# Designing a minibinder against a fungal hemerythrin-like protein

The target is a hemerythrin-like domain-containing protein from the leotiomyceta fungi, possibly one domain of a larger chain. The site is a largely hydrophobic helical surface bordered by loops.

Target sequence: MSSNVPPLYTDTPLALIHTPKFETGKDDPFTMEASHMALSHNSFIRGFNTIYQQAPRLKPSDKTDFAGYCIAWADLVLTHHHYEETDFFPNVDKAAGQTGLMAGAVHEHEAFSTGLTRFKTYLVDKGADFDSDELISILDSFKDPLYDHLKSEPGQIVALSKYNTKEHPIDILAIADAAGKKVVTIPFLFSTLPVFFLNQETHEFEDGMWHGVFPPLGTVAKAVMNKAVPMWNSGRRWRFVSCDADGKAKRLAV

Starting minibinder, 93 residues: SDDDLDLPGLSKSERIEHLVANVLFKLSDHGGNDDDKSGPSAAQVRTEIKNYKRNLKKNGIDPDDPDSKEGKLARFVLDELKAVLKRQEKLEA

Here is the predicted structure of the unmutated complex.
Amino acid sequence: MSSNVPPLYTDTPLALIHTPKFETGKDDPFTMEASHMALSHNSFIRGFNTIYQQAPRLKPSDKTDFAGYCIAWADLVLTHHHYEETDFFPNVDKAAGQTGLMAGAVHEHEAFSTGLTRFKTYLVDKGADFDSDELISILDSFKDPLYDHLKSEPGQIVALSKYNTKEHPIDILAIADAAGKKVVTIPFLFSTLPVFFLNQETHEFEDGMWHGVFPPLGTVAKAVMNKAVPMWNSGRRWRFVSCDADGKAKRLAV
Amino acid sequence: SDDDLDLPGLSKSERIEHLVANVLFKLSDHGGNDDDKSGPSAAQVRTEIKNYKRNLKKNGIDPDDPDSKEGKLARFVLDELKAVLKRQEKLEA
């Protein structure tokens, strides 16, 4: 049995990013929101890496489930950036009394969103008939602009603090929380959100400081979200994730 | 009854998704404190367990049916809610 164990996950081709909280020790709301953003981005990075590492090793019988996993990952990343543009960023602008404070991030989203959409469309069109080399080629076509954005946005969030004034207070954590709650619809909860939680390693990352802390879920929500929701069709599609329900790294499925 | 409770556009799978999401959202306390590890009261959890069981029956989902994927999810969620109830009762004692 042990001689046929699949490889361990590695942080390749994309390295994880460190949180501003870990790097600076600061506790202000902008550092904390930027840190939450970095943690969310690390789930996207691990998801990308799981797809990149497993695609070349799939058996034909894996392809339907793997396509579903990849589509869920693409939906996660697309939906995250959509809500930033339609809710989070506009409400930051409104609070600051200025427009376009995150225009740089919006331009960064444009640089990878076409490639990410092509990735999703390819898998929807092909289903189990996708070619792994073509899939990797599409990933490579948007990998660099995606990663550059994922690295740069936390610093852009920290920089928003200079627009937080007595006259125009910016409650960045409340604005982000409101945006995040709107993302979690019933379809998103069951079809997409497991990619996020099951690619969130918390035991080793930054000395475990985020374990049990991020995402900030109540005890009931945590039990349902981490254990119950992923089991829904989870024995098939979600087997390709990098972490178990407790945020501990696991071996890859293939 | 023989009355078909399947609404147009809602499969058995869609029904369990709504029921699980409903109990999750009600017990997440959307108007409450999201950093509170204690969570909702034991009384609130008891009420939501009772409502969840009733809604499962109304929607034709049997948590004791080992051959139903909807039943298996329903059972798992019910067991997690009962574990939370025990914890809340202990904290309040």

All complexes here are computer models, and the binding outcomes drawn from them are predictions, not measurements.

The binder presents helices 1 and 3. At one end of the site, its S13, I16, E17, K69, E70 and L73 surround target W232, with V20 against target F190. Toward the other end, binder L24, F76 and V84 cover the target helix carrying V220, V224 and A228. The starting design is the current lead until a mutant outranks it.

## The paired helices

The first mutant changes E to L at position 17 and L to K at position 24, and ranks far lower. No reliable pose emerges. In the current lead, E17 lies against target F190 and hydrogen-bonds to W232, while L24 sits among target L189, A221, V224 and M225. Leucine cannot make that bond, and lysine brings charge into a greasy patch, so either could be responsible.

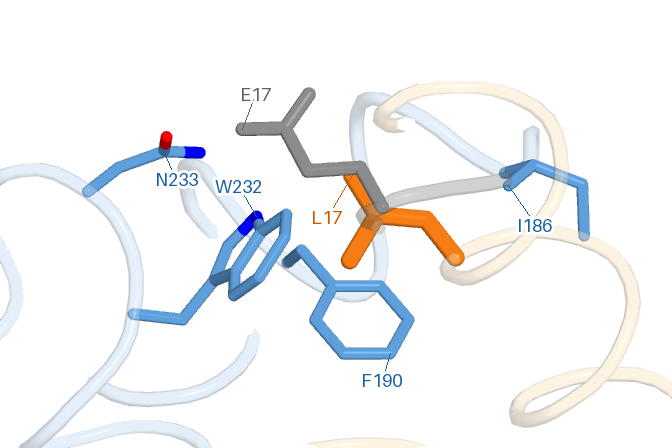
E to L at position 17 near target F190 and W232, with the old side chain gray, the new one orange and target residues blue. Only one of the repeated predictions is pictured each time, with dashes for its possible hydrogen bonds; only those that persist from model to model count as bonds in the text.

Combining V to M at position 20, S to Y at position 28 and E to M at position 70 also ranks far lower, with no trustworthy placement. V20 normally contacts target F190, E70 contacts W232, and S28 only grazes A221. Larger side chains at 20 and 28 may crowd the interface.

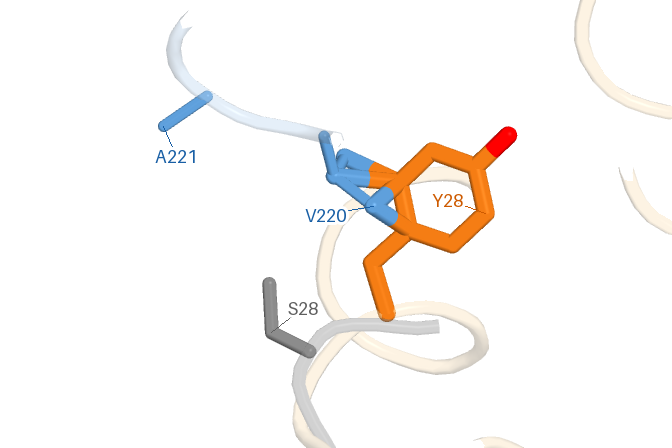
S to Y at position 28, beside target V220 and A221.

With S to V at position 28, E to D at position 80 and R to E at position 87, the mutant ranks far below the current lead. Its binding mode is uncertain. The original residues merely brush the target, S28 at A221, E80 at A223 and K227, and R87 at T219, so their contacts explain little.

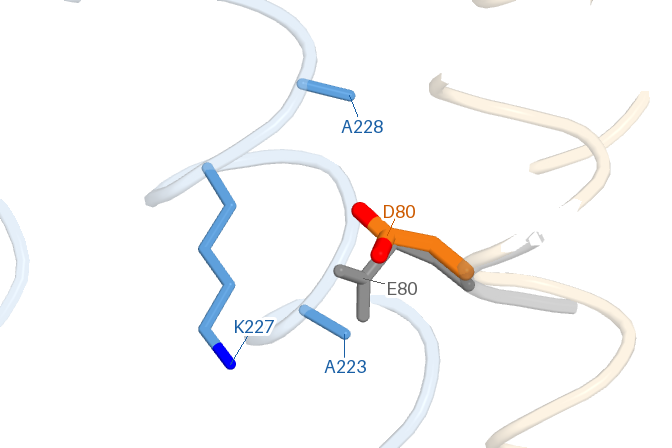
E to D at position 80, overlaid on the earlier pose near target A223 and K227.

E to Q at position 17 with L to E at position 73 ranks much lower. Again the model cannot place the binder confidently. L73 ordinarily rests on target A228, M231 and W232, where burying a carboxylate should be costly, though E17 loses its charge at the same time.

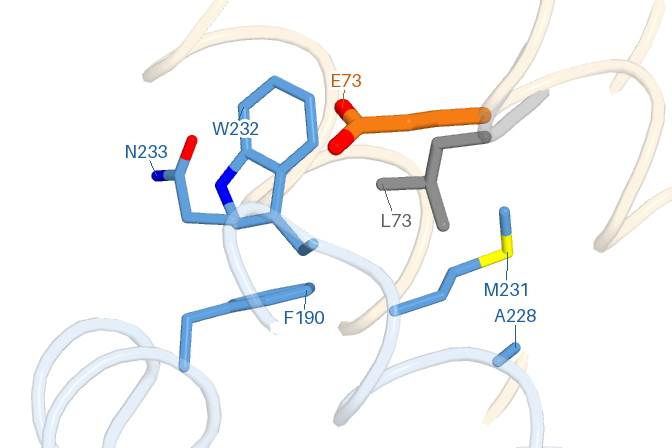
L to E at position 73, overlaid on the earlier pose near target A228, M231 and W232.

## The binder loop and the end of helix 3

Next come D to T at position 36 and Q to R at position 88, and the mutant ranks far higher. Neither position, in the loop and helix 3 respectively, holds a steady target contact before or after. Elsewhere, binder N33 gains target L217 and G218, L24 trades M225 for V220, and L73 leaves A228 and M231. The effect may be indirect, through loop shape or overall charge, and cannot be assigned to either mutation. Both carry forward in what is now the current lead.

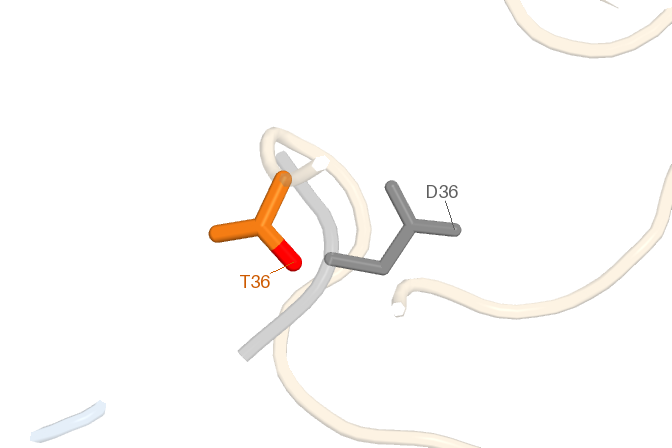
D to T at position 36, with no target residue close enough to draw.

## Around target W232 and the V220 helix

A mutant with E to R at position 17 and F to H at position 76 ranks far lower. R17 still lies against target F190 and W232, but the hydrogen bond is gone. F76 had spanned target A223, V224, K227 and A228, whereas the smaller, more polar histidine meets A228 and M231. The pose shifts, and binder N33 and D34 lose their packing against the target loop.

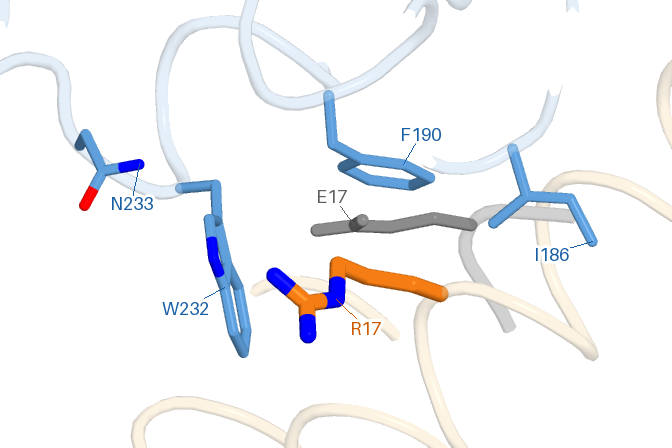
E to R at position 17, near target F190, W232 and N233.

H to Y at position 18 plus K to Y at position 69 leaves the ranking about level. Y18 rests on target I186, where histidine only skimmed P187. Y69 stays on W232 but loses the lysine's hydrogen bond to target N233, which binder E17 now bonds to instead. Binder S13 and N33 lose contacts, so gains and losses may cancel. Neither mutation is kept.

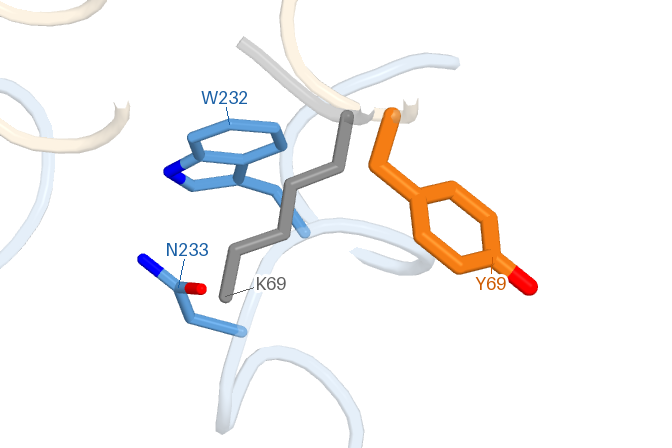
K to Y at position 69, beside target W232 and N233.

Pairing E to Q at position 17 with E to A at position 80 puts the mutant far lower in the ranking. Glutamine keeps the packing on target F190 and W232 but not the hydrogen bond, suggesting that glutamate's charge matters beyond its shape. Alanine, however, also gives up most of E80's reach to target V220 and A223, and binder N33 and D35 lose contacts.

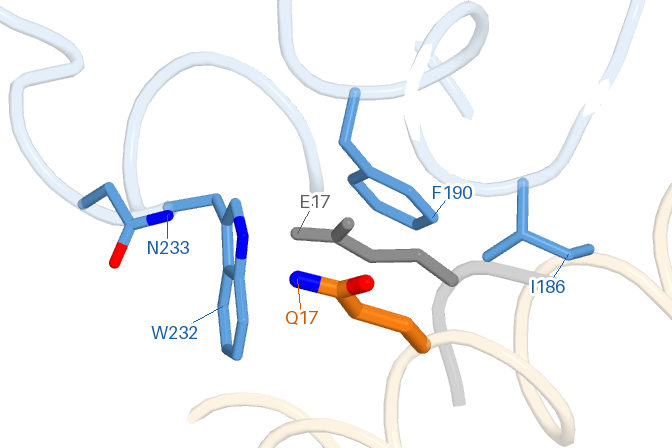
E to Q at position 17, near target F190 and W232.

The combination of D to S at position 29, E to R at position 70 and E to I at position 80 ranks far lower too. No dependable complex is predicted. D29 has no steady partner, but E70 leans on target W232 and E80 on V220 and A223. The mutant is markedly more positive, perhaps a poor match for a surface bearing target K227.

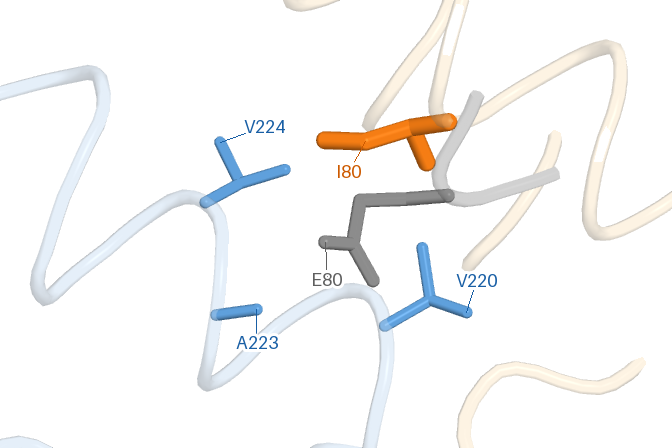
E to I at position 80, near target V220, A223 and V224.

## The loop contact at target T219

D to R at position 34 with K to R at position 69 ranks much lower. In the current lead, D34 sits on target G218 and T219, hydrogen-bonding to both the backbone and side chain of T219. In a shifted pose, R34 bonds instead to the backbone of target G212 and approaches the like charge of K222. R69 preserves the lysine's contacts and adds a bond to the W232 backbone, so position 34 is the likelier cause.

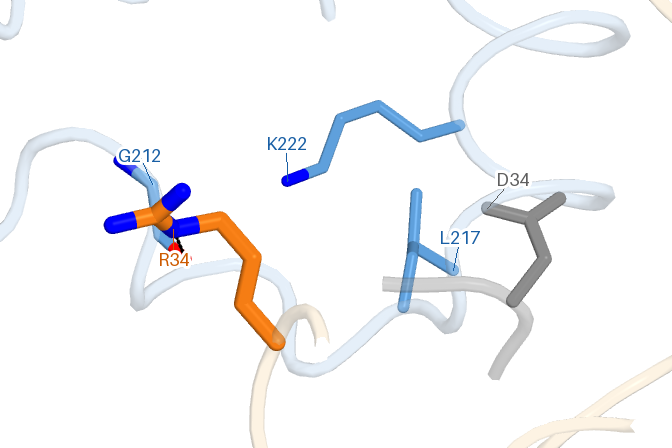
D to R at position 34 near target G212, L217 and K222, with the old binder overlaid on the new pose.

Changing V to I at position 20 and D to L at position 34 gives a mutant that ranks lower. Isoleucine contacts target F190 as valine does. Leucine stays on G218 but cannot replace the aspartate's bonds to T219, a plausible source of the decline. Binder N33 also leaves the target loop.

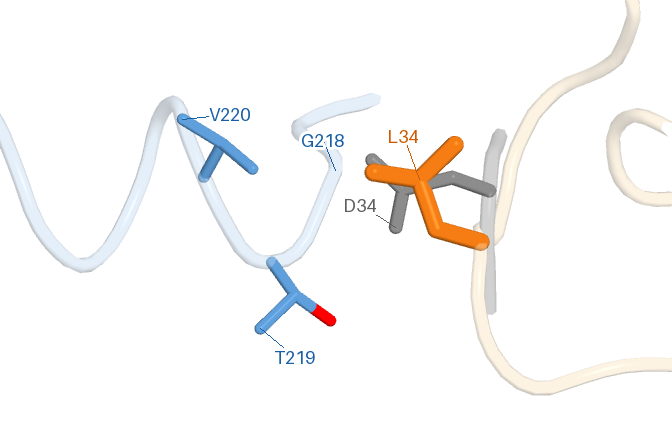
D to L at position 34, beside target G218, T219 and V220.

## The aromatic patch at target F190 and W232

Together, E to F at position 17, K to S at position 69 and L to V at position 73 rank far lower. The binder has no convincing pose. All of these positions line target W232. Phenylalanine cannot form E17's bond, serine is probably too short for K69's bond to N233, and valine may fall short of L73's reach to F190.

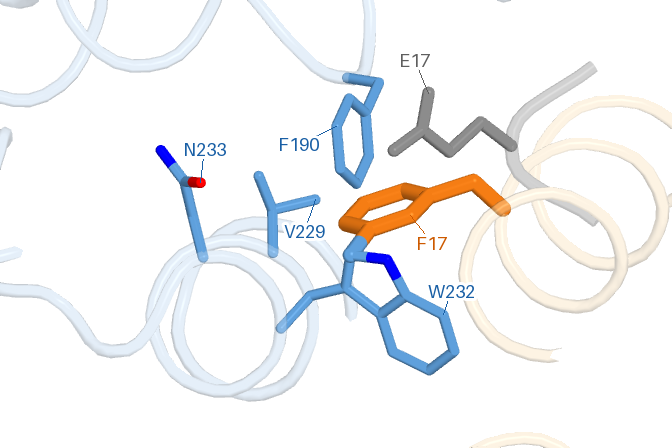
E to F at position 17, near target F190, W232 and N233.

E to M at position 17, E to K at position 70 and R to N at position 87 likewise send the mutant far lower. Its placement is unresolved. The mutations remove the carboxylate that bonds to target W232, reverse a charge beside that ring, and shorten R87, which in the current lead hydrogen-bonds to target T219. Their effects cannot be separated.

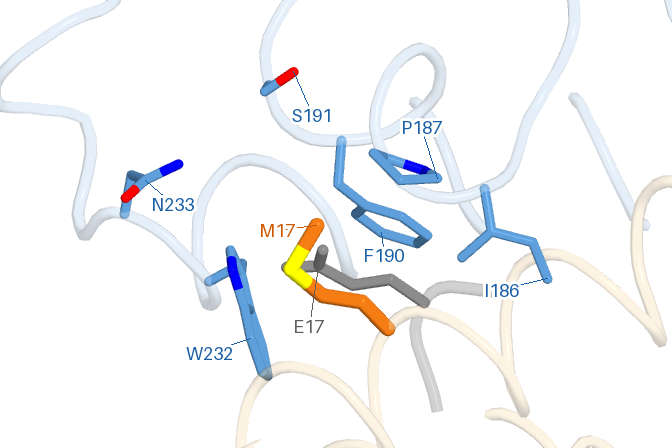
E to M at position 17, near target I186, F190 and W232.

## Target V220 and the flanking loops

With Y to F at position 52, V to L at position 84 and K to A at position 86, the mutant ranks higher. V84 only grazes target T219 and V220, while the longer leucine settles against V220. That hydrophobic fit is the most direct explanation, although positions 52 (helix 2) and 86, neither in steady target contact, could act through the fold. Binder N33 and D35 lose their contacts, which therefore seem dispensable. All three mutations join the current lead.

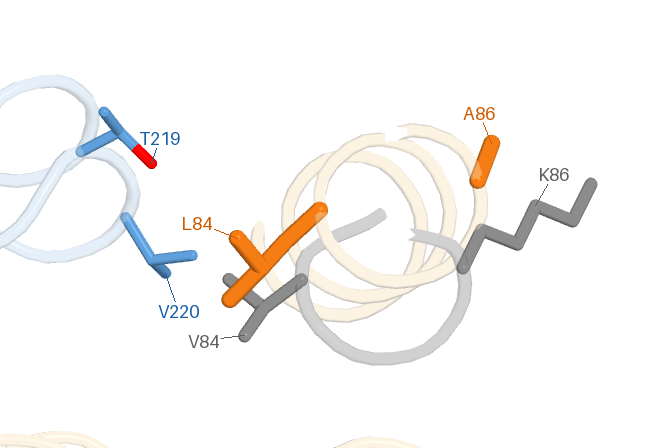
V to L at position 84 and K to A at position 86, with target T219 and V220.

G to I at position 32 with K to W at position 69 ranks lower. Isoleucine makes contact with target P216 and L217, which glycine only skirted, but may restrict the binder loop. Tryptophan loses the bond to target N233 and scarcely reaches M231 and W232. Binder L27 gains target V220, while L73 loses F190. Since Y69 was tolerated without that bond, its loss alone is an unlikely explanation.

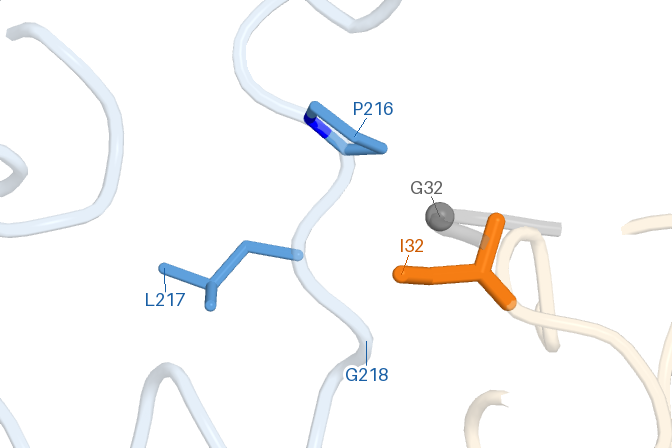
G to I at position 32 near target P216, L217 and G218, with the old binder overlaid on the new pose.

## What the target wants

The best design carries T36, F52, L84, A86 and R88. It ranks far higher than the start, with a confidently predicted interface.

Final sequence: SDDDLDLPGLSKSERIEHLVANVLFKLSDHGGNDDTKSGPSAAQVRTEIKNFKRNLKKNGIDPDDPDSKEGKLARFVLDELKALLARREKLEA

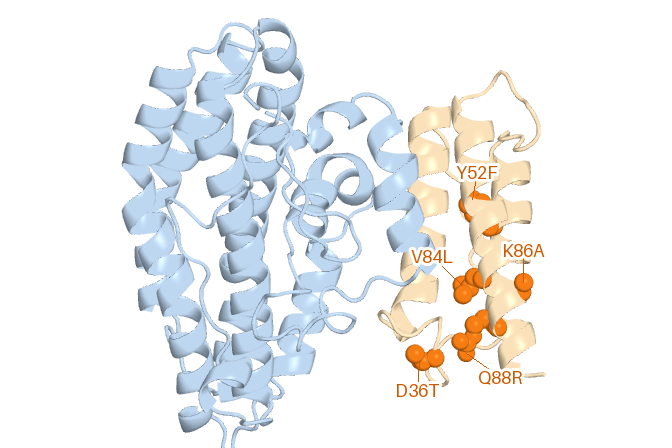
The final complex, with the target pale blue, the binder pale orange and side chains that differ from the start as orange spheres.

The predictions favor a hydrophobic center held by a few polar contacts, though no mutation was tested alone. On the binder, V20 and L73 supply aliphatic packing against target F190, L24 and F76 cover the helix around V224, and L81 and L84 meet V220. Glutamate is favored at 17, bonding to target W232, and every mutant replacing it ranks far lower. Aspartate at 34 and arginine at 87 bond to target T219. The long glutamates at 70 and 80 look worth keeping, while lysine at 69 bonds to target N233 but seems more negotiable. T36 and R88 are best retained together despite their lack of steady contacts.

The models argue against charge at 24 or 73, a smaller polar ring at 76, positive residues at 34 or 70, and trading the hydrogen bonds at 17 or 34 for hydrophobic bulk.